A binder for this site has to cover exposed hydrophobic side chains while accommodating the charged groups and polar backbone beside them. The target is a bacterial 2-amino-4-hydroxy-6-hydroxymethyldihydropteridine pyrophosphokinase, and the site spans helices, strands and loops. The binder is a 123-residue nanobody with three binding loops, CDR1 to CDR3. Nothing here is measured in a lab: structures and outcomes alike are computed predictions.

Target sequence: MTKVYAGLGSNLGNKIENIIRAIDRIDAHEEICVKEKSGFYNTTPVGGPSQPDYVNCVIGLETEIEPQTLLKEFKEIEIELGRKPGVRWGPRVVDIDILLYGDRIVNDSNLKIPHERMHERVFVLEPLYEISPDIKHPVSGISISELLEKLK

Starting binder: QVQLVETGGGLVQPGGSLRLSCTASGFSFNYFAMNWVRQAPGKGLEWLSGIGPTLGATYYVDSVKGRFTISRDNAKNTLYLQMNSLQPDDTAVYFCARALFISSGDPNILDYWGQGTQVTVSS

The predicted pose of the binder on its target:
Amino acid sequence: MTKVYAGLGSNLGNKIENIIRAIDRIDAHEEICVKEKSGFYNTTPVGGPSQPDYVNCVIGLETEIEPQTLLKEFKEIEIELGRKPGVRWGPRVVDIDILLYGDRIVNDSNLKIPHERMHERVFVLEPLYEISPDIKHPVSGISISELLEKLK
Amino acid sequence: QVQLVETGGGLVQPGGSLRLSCTASGFSFNYFAMNWVRQAPGKGLEWLSGIGPTLGATYYVDSVKGRFTISRDNAKNTLYLQMNSLQPDDTAVYFCARALFISSGDPNILDYWGQGTQVTVSS
Repeated sequence: MTKVYAGLGSNLGNKIENIIRAIDRIDAHEEICVKEKSGFYNTTPVGGPSQPDYVNCVIGLETEIEPQTLLKEFKEIEIELGRKPGVRWGPRVVDIDILLYGDRIVNDSNLKIPHERMHERVFVLEPLYEISPDIKHPVSGISISELLEKLK
Repeated sequence: QVQLVETGGGLVQPGGSLRLSCTASGFSFNYFAMNWVRQAPGKGLEWLSGIGPTLGATYYVDSVKGRFTISRDNAKNTLYLQMNSLQPDDTAVYFCARALFISSGDPNILDYWGQGTQVTVSS
């Protein structure tokens, strides 16, 4: 079993409910066990009130599912949660990103682990710090608290 | 439909201890951060403590740090506040509140509240 951290975000509809439904679907998978959940964080997008606020959450989970397969599972959940009866296309109501996959470094065209922008995002680092304060970025070795300090 | 019910308040002597409980229903308790807030006679609301949905993350206002301990039992949908070394200025109504979002001490962003339980610290 490998410890994985995933970021969830929603800016459309009932944002908290979208995230809860996504986490429930992730945890329903036989080979995934959600172990930690952060609280919800509300983020006002840069550029003012013309964009809806994002709600963000980070989870810790354990799995033996390989990173590319896990990405596929997450993308399928995103699609399913946006689907409405009788509609060919549904909106994307939740984003699910792999942040960290143990100490592994993945650099594929469609998947970067550690997530390539996590070190820049307070809305990722704060919830991650909440649930795993001692974790370090596997490339830089810098703790989450040090990464947060650089952004403040 | 959301309900928060506090119990465990009462009269206690200075230096004493109380444990408050808050039983939650009507929502998925284990997904939400929870908080304790108090209101002393003639005063405004004072945020005291918060706890994230899972293990590890607890937060306290400086005046209660070291004396009060927040905890939760998600299997019982129950939030707790262990209060030690109580002093007369801890006399207040104590409220359990759900955080829609993580809060660093602003009671105005707490969306559901219990009715409160009275704590009186007096000789």

Numbering is sequential along each chain and follows no antibody scheme. Each candidate edits the working design, meaning the best binder sequence so far.

## Candidate 1: F101L

Problem: Is the F101L version predicted to bind better than the starting design?

Solution: No, it is predicted to be a far poorer binder. In CDR3, Phe101 rests against target Ile16, Phe40, Tyr41, Asn42 and Val55. With leucine, the binder cannot be placed reliably. Leucine is hydrophobic too, but probably cannot cover this patch as a broad, flat ring does. Phe101 stays.

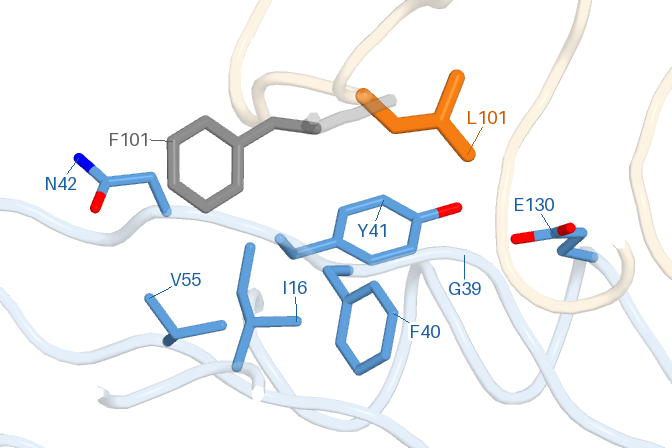
F101L near target Ile16, Phe40, Asn42 and Val55, with the old side chain gray, the new one orange and target residues blue. Throughout, dashed lines are the polar contacts of just the one model drawn; the description keeps to bonds found in a majority of the models.

## Candidate 2: Y31L

Problem: Should Y31L be considered a downgrade from the working design?

Solution: Yes, a large predicted downgrade. Tyr31 in CDR1 lies against target Ile20, Ile23, Lys37 and Phe40 and hydrogen-bonds to Asp24. The variant has no dependable pose, plausibly because leucine supplies neither the ring nor the hydroxyl. Tyr31 stays.

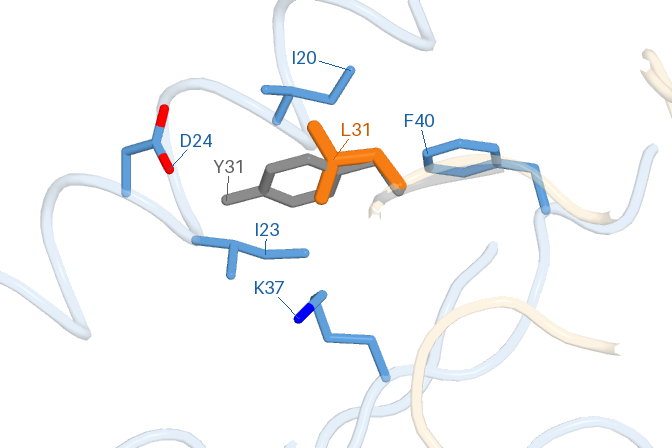
Y31L, laid onto the earlier pose, near target Ile20, Ile23 and Asp24.

## Candidate 3: I102V

Problem: Describe the change in predicted affinity resulting from I102V.

Solution: Predicted affinity rises. At this CDR3 position, both residues touch target Gly39 and Tyr41 and form a backbone-to-backbone hydrogen bond with Phe40, so the contacts do not explain the gain. Valine, one carbon smaller, may fit more easily where the two backbones meet. I102V enters the working design.

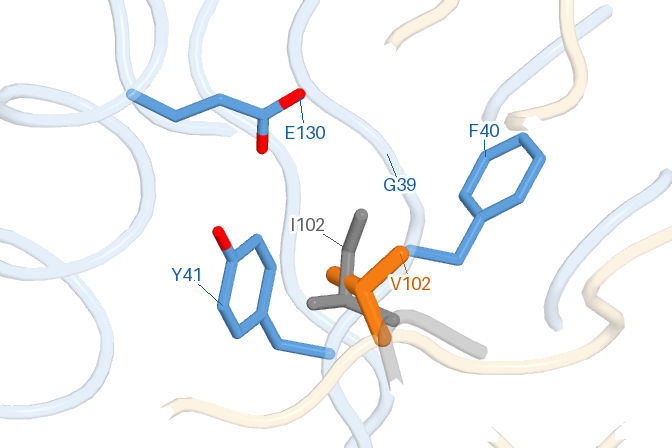
I102V beside target Gly39, Phe40 and Tyr41.

## Candidate 4: N30K and V102F

Problem: Estimate whether N30K with V102F improves, impairs or maintains binding.

Solution: The pair is expected to impair binding severely. Asn30 in CDR1 only grazes target Lys37, while binder Val102 sits against target Gly39 and Tyr41. No reliable complex emerges after the edits. The new lysine may repel Lys37 and the ring may crowd the backbone contact, but this candidate cannot separate the two. Neither is kept.

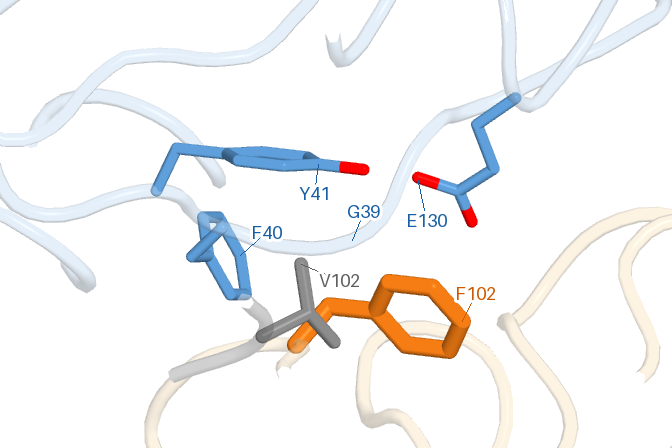
V102F beside target Gly39, Phe40 and Tyr41.

## Candidate 5: F32Y and S103I

Problem: What is the binding verdict on F32Y with S103I?

Solution: Unfavorable, with much weaker predicted binding. Phe32 in CDR1 meets target Ile16, Ile20 and Phe40, whereas Ser103 in CDR3 has no consistent partner. The variant's placement is uncertain. Burying a hydroxyl among those hydrophobic residues could be costly, though isoleucine might also disturb CDR3. Both edits are dropped.

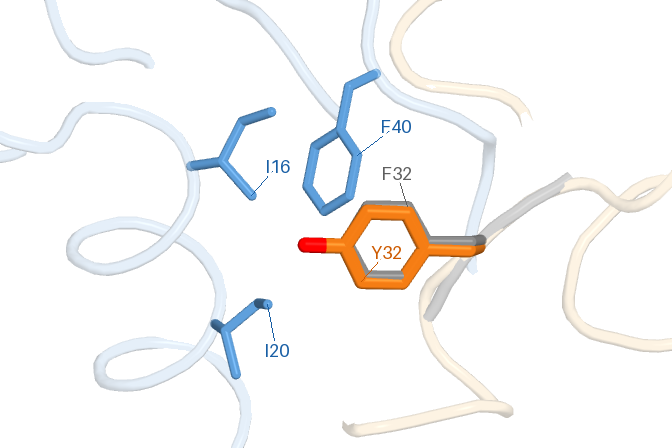
F32Y near target Ile16, Ile20 and Phe40.

## Candidate 6: T54F and V102L

Problem: Predict the direction in which T54F with V102L shifts affinity.

Solution: Downward, with a steep drop in predicted affinity. Thr54 in CDR2 touches target Glu36 and hydrogen-bonds to the Lys37 backbone, while binder Val102 pairs with the backbone of target Phe40. The variant gives no trustworthy pose. Both edits replace compact, beta-branched residues close to target backbone, so either may cause crowding. The working design stands.

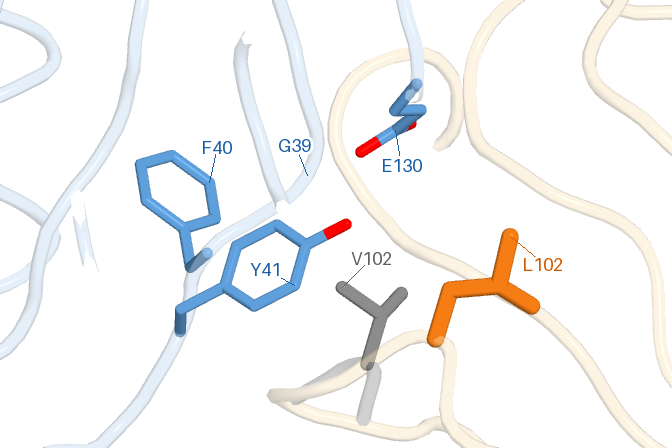
V102L beside target Gly39, Phe40 and Tyr41.

## Candidate 7: V102F

Problem: Does V102F alone make a better predicted binder than the working design?

Solution: No, it is predicted to be a poorer one. Phe102 keeps valine's contacts with target Gly39 and Tyr41 and the backbone bond to Phe40, and also reaches Glu130. The added contact brings no net benefit, perhaps because a bulky ring suits this spot beside a carboxylate poorly. The loss is milder than in candidate 4, suggesting that N30K contributes there. Val102 stays.

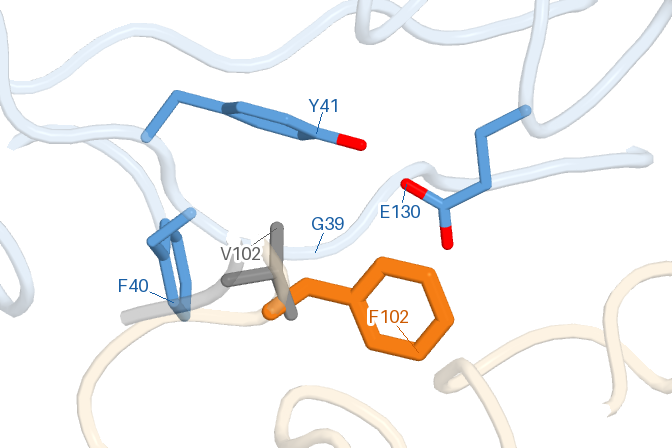
V102F near target Gly39, Tyr41 and Glu130.

## Candidate 8: G52N and F101Y

Problem: Does G52N with F101Y count as a downgrade?

Solution: Yes, the prediction is a major downgrade. Gly52 in CDR2 just brushes target Glu130, and binder Phe101 now contacts target Phe40, Asn42 and Val55. The edited binder finds no convincing position. Either the asparagine side chain or the tyrosine hydroxyl may lack room, and neither is carried forward.

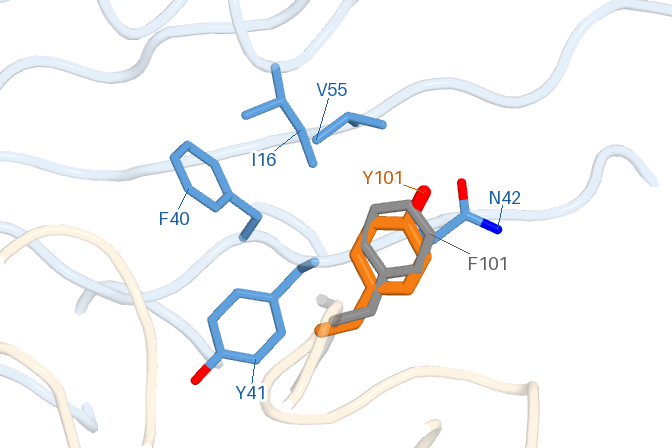
F101Y near target Phe40, Asn42 and Val55.

## Candidate 9: P53H

Problem: How does predicted affinity change with P53H?

Solution: Predicted affinity falls sharply. Pro53 in CDR2 nestles against target Lys37, Ser38 and Gly39, and histidine leaves the pose unresolved. Proline is compact and restricts its own backbone, so it probably provides both a close fit and a suitable loop shape. It stays.

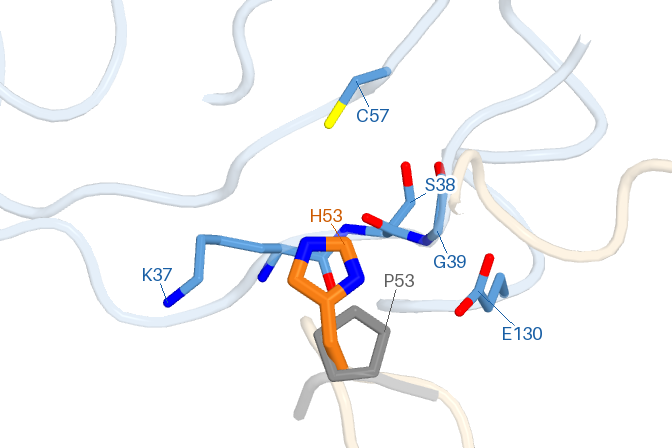
P53H, laid onto the earlier pose, near target Lys37, Ser38 and Gly39.

## Candidate 10: L100T

Problem: Is L100T expected to improve, impair or maintain binding?

Solution: It is expected to impair binding greatly. Leu100 in CDR3 presses against target Ile16, whereas threonine only skims Ile16 and Phe40. The shorter, more polar side chain seems unable to sustain this hydrophobic contact. Leu100 stays.

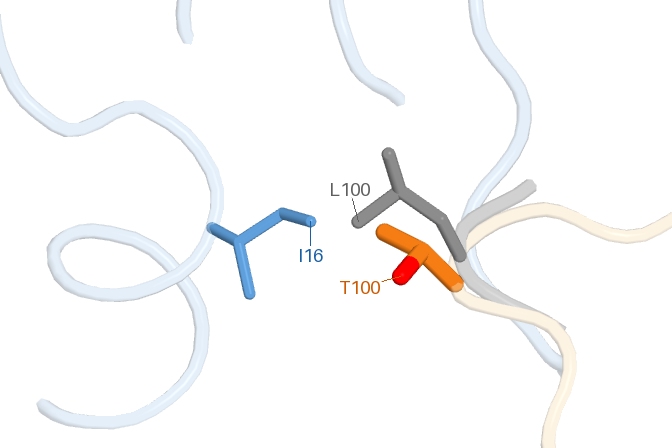
L100T beside target Ile16.

## Candidate 11: Y31D and F101H

Problem: What is the verdict on Y31D with F101H?

Solution: Unfavorable, as modelled binding is far weaker. Binder Tyr31 covers target Ile20 and Ile23 and bonds to Asp24, while binder Phe101 covers target Phe40 and Val55. The variant's contacts cannot be assigned with confidence. Aspartate would put a negative charge near Asp24, and histidine a polar ring on a largely nonpolar patch. Either could be responsible, and both are dropped.

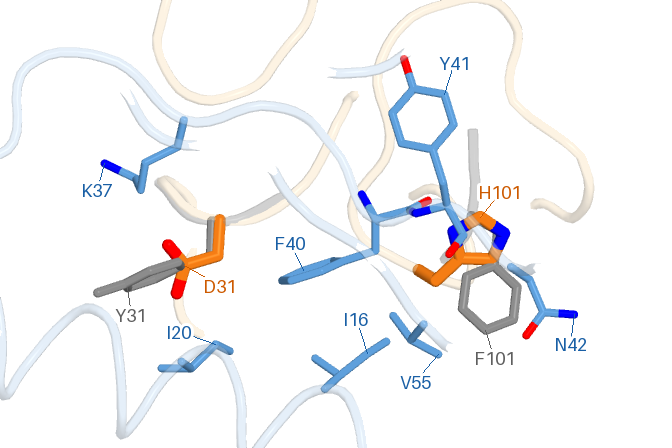
F101H and Y31D, laid onto the earlier pose, near target Ile20, Lys37, Phe40 and Val55.

## Candidate 12: F101S and S104Y

Problem: Which way does F101S with S104Y move predicted affinity?

Solution: Downward, by a large predicted margin. In the working design, Phe101 meets target Phe40, Asn42 and Val55, and Ser104 in CDR3 touches and hydrogen-bonds to target Glu126. The variant lacks a reliable pose. Losing the ring and enlarging a small polar partner are both plausible causes. Neither edit is kept.

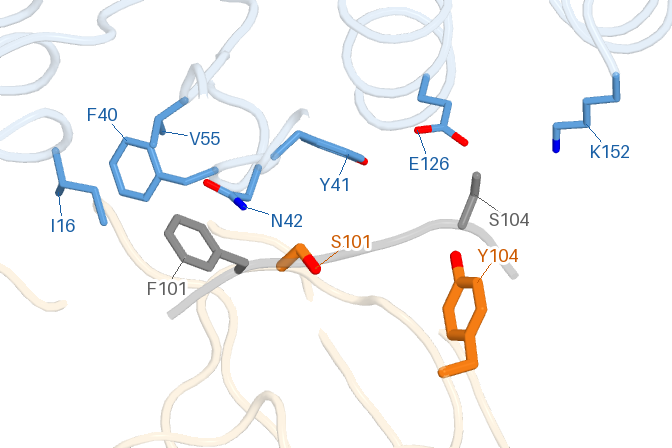
F101S and S104Y, laid onto the earlier pose, near target Phe40, Val55 and Glu126.

## Candidate 13: T54H

Problem: Is the T54H version predicted to outperform the working design?

Solution: No, it is predicted to bind far more poorly. Binder Thr54 touches target Glu36 and bonds to the Lys37 backbone, while histidine bonds to the Lys35 backbone instead. Binder Pro53 also loses target Lys37, and binder Ala57 loses target Glu130. The larger residue appears to displace CDR2 at a cost its new bond cannot repay. Thr54 stays.

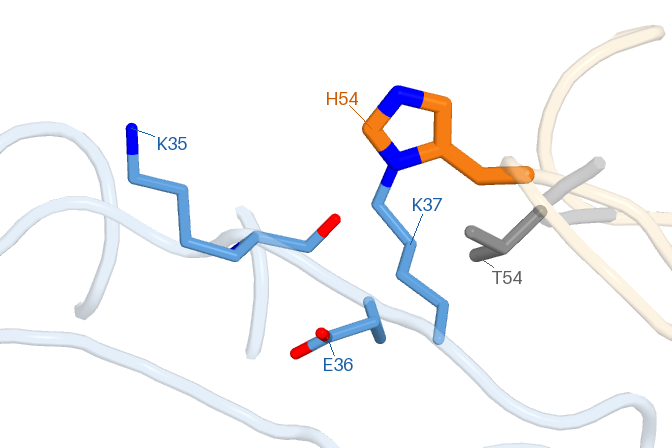
T54H beside target Lys35, Glu36 and Lys37.

## Candidate 14: P53R and L100N

Problem: Should P53R with L100N be regarded as a downgrade?

Solution: Yes, a severe computed downgrade. Binder Pro53 fits against target Lys37 through Gly39, and binder Leu100 against target Ile16. With both replaced, no clear binding arrangement emerges. Bulk at 53 and polarity at 100 echo candidates 9 and 10, although each edit's share is unknown. The working design stands.

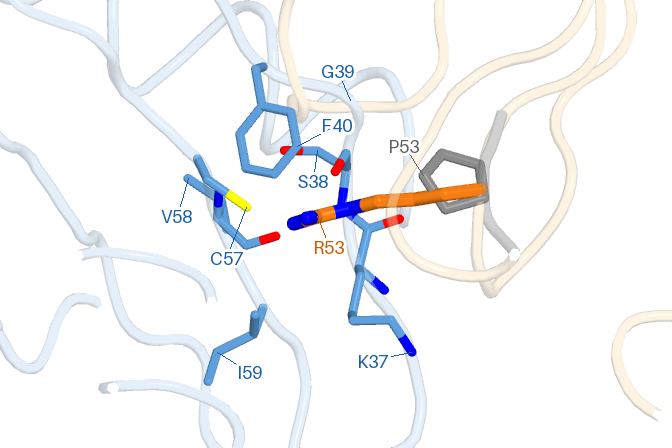
P53R, laid onto the earlier pose, near target Lys37, Ser38 and Gly39.

## Candidate 15: F32W and L55G

Problem: Describe what F32W with L55G does to predicted affinity.

Solution: Predicted affinity rises. Binder Trp32 meets target Ile16, Ile20 and Phe40, just as phenylalanine does, although binder Tyr31 loses its contact with Phe40. Position 55 in CDR2 has no steady partner before or after. The larger ring may cover the hydrophobic patch more fully, or glycine may relax CDR2, so neither edit takes sole credit. Both enter the working design.

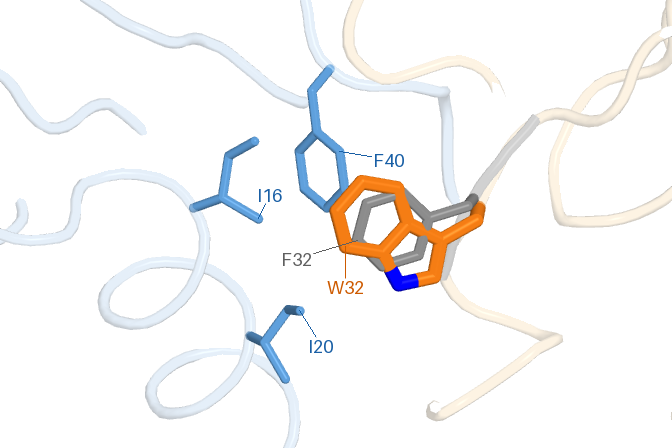
F32W near target Ile16, Ile20 and Phe40.

## Candidate 16: A57G

Problem: Estimate whether A57G improves, impairs or maintains binding.

Solution: It is expected to improve binding. Ala57 in CDR2 leans on target Glu130, whereas glycine forms a backbone-to-backbone hydrogen bond with it. Removing the methyl group probably lets the loop approach or turn enough to make that bond. A57G enters the working design.

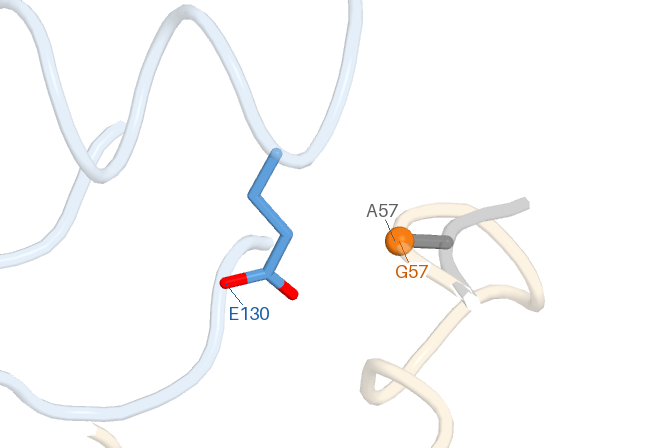
A57G beside target Glu130.

## Candidate 17: P53W

Problem: What is the binding verdict on P53W?

Solution: Unfavorable, with far weaker predicted binding. The close fit of binder Pro53 against target Lys37, Ser38 and Gly39 gives way to an uncertain pose. As with histidine, a large ring may not fit, and the loop loses proline's constraint. Pro53 stays.

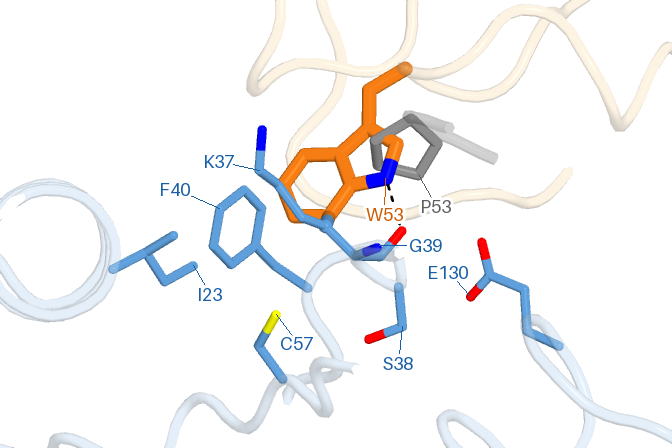
P53W near target Lys37, Ser38 and Gly39.

## Candidate 18: Y31F and P53A

Problem: Predict the direction in which Y31F with P53A shifts affinity.

Solution: Downward, with a large loss in computed affinity. Binder Tyr31 contacts target Ile20, Ile23 and Lys37 and bonds to Asp24, while binder Pro53 lies along target Lys37 through Gly39. The variant cannot be positioned with confidence. Phenylalanine lacks the bonding hydroxyl and alanine lacks proline's ring, and either omission could matter. Neither edit is kept.

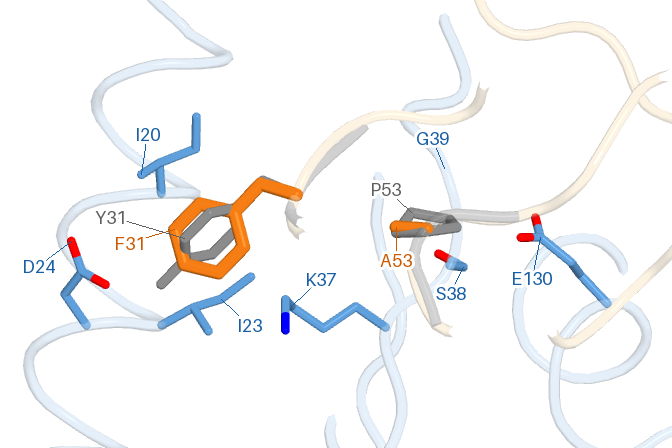
Y31F and P53A, laid onto the earlier pose, near target Ile20, Asp24, Lys37 and Gly39.

## What this target wants

The best design overall is candidate 16, which carries F32W, L55G, A57G and I102V. It ranks far above the start, and its interface is predicted with confidence.

Final binder: QVQLVETGGGLVQPGGSLRLSCTASGFSFNYWAMNWVRQAPGKGLEWLSGIGPTGGGTYYVDSVKGRFTISRDNAKNTLYLQMNSLQPDDTAVYFCARALFVSSGDPNILDYWGQGTQVTVSS

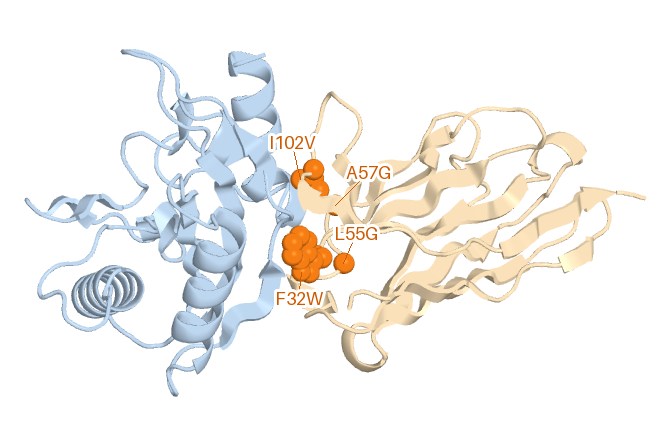
The final complex, with the target pale blue, the binder pale orange and the side chains that differ from the start as orange spheres.

The predictions favor aromatic and aliphatic cover for the target's hydrophobic surface of Ile16, Ile20, Ile23, Phe40 and Val55. The binder supplies it through Leu100, Phe101, Tyr31 and a ring at position 32, where tryptophan is favored together with Gly55. Tyr31 also offers a hydrogen bond to target Asp24.

Where the binder meets target backbone, the predictions favor compact residues: Pro53 and Thr54 along target Glu36 through Gly39, Val102 at target Phe40, and Gly57 at target Glu130. Binder Ser104 adds a hydrogen bond to target Glu126, though its value is never tested alone.

The predictions argue against bulky rings at binder positions 53, 54 and 102, against trading the aromatics at 31 and 101 for leucine, and against a short polar residue at 100.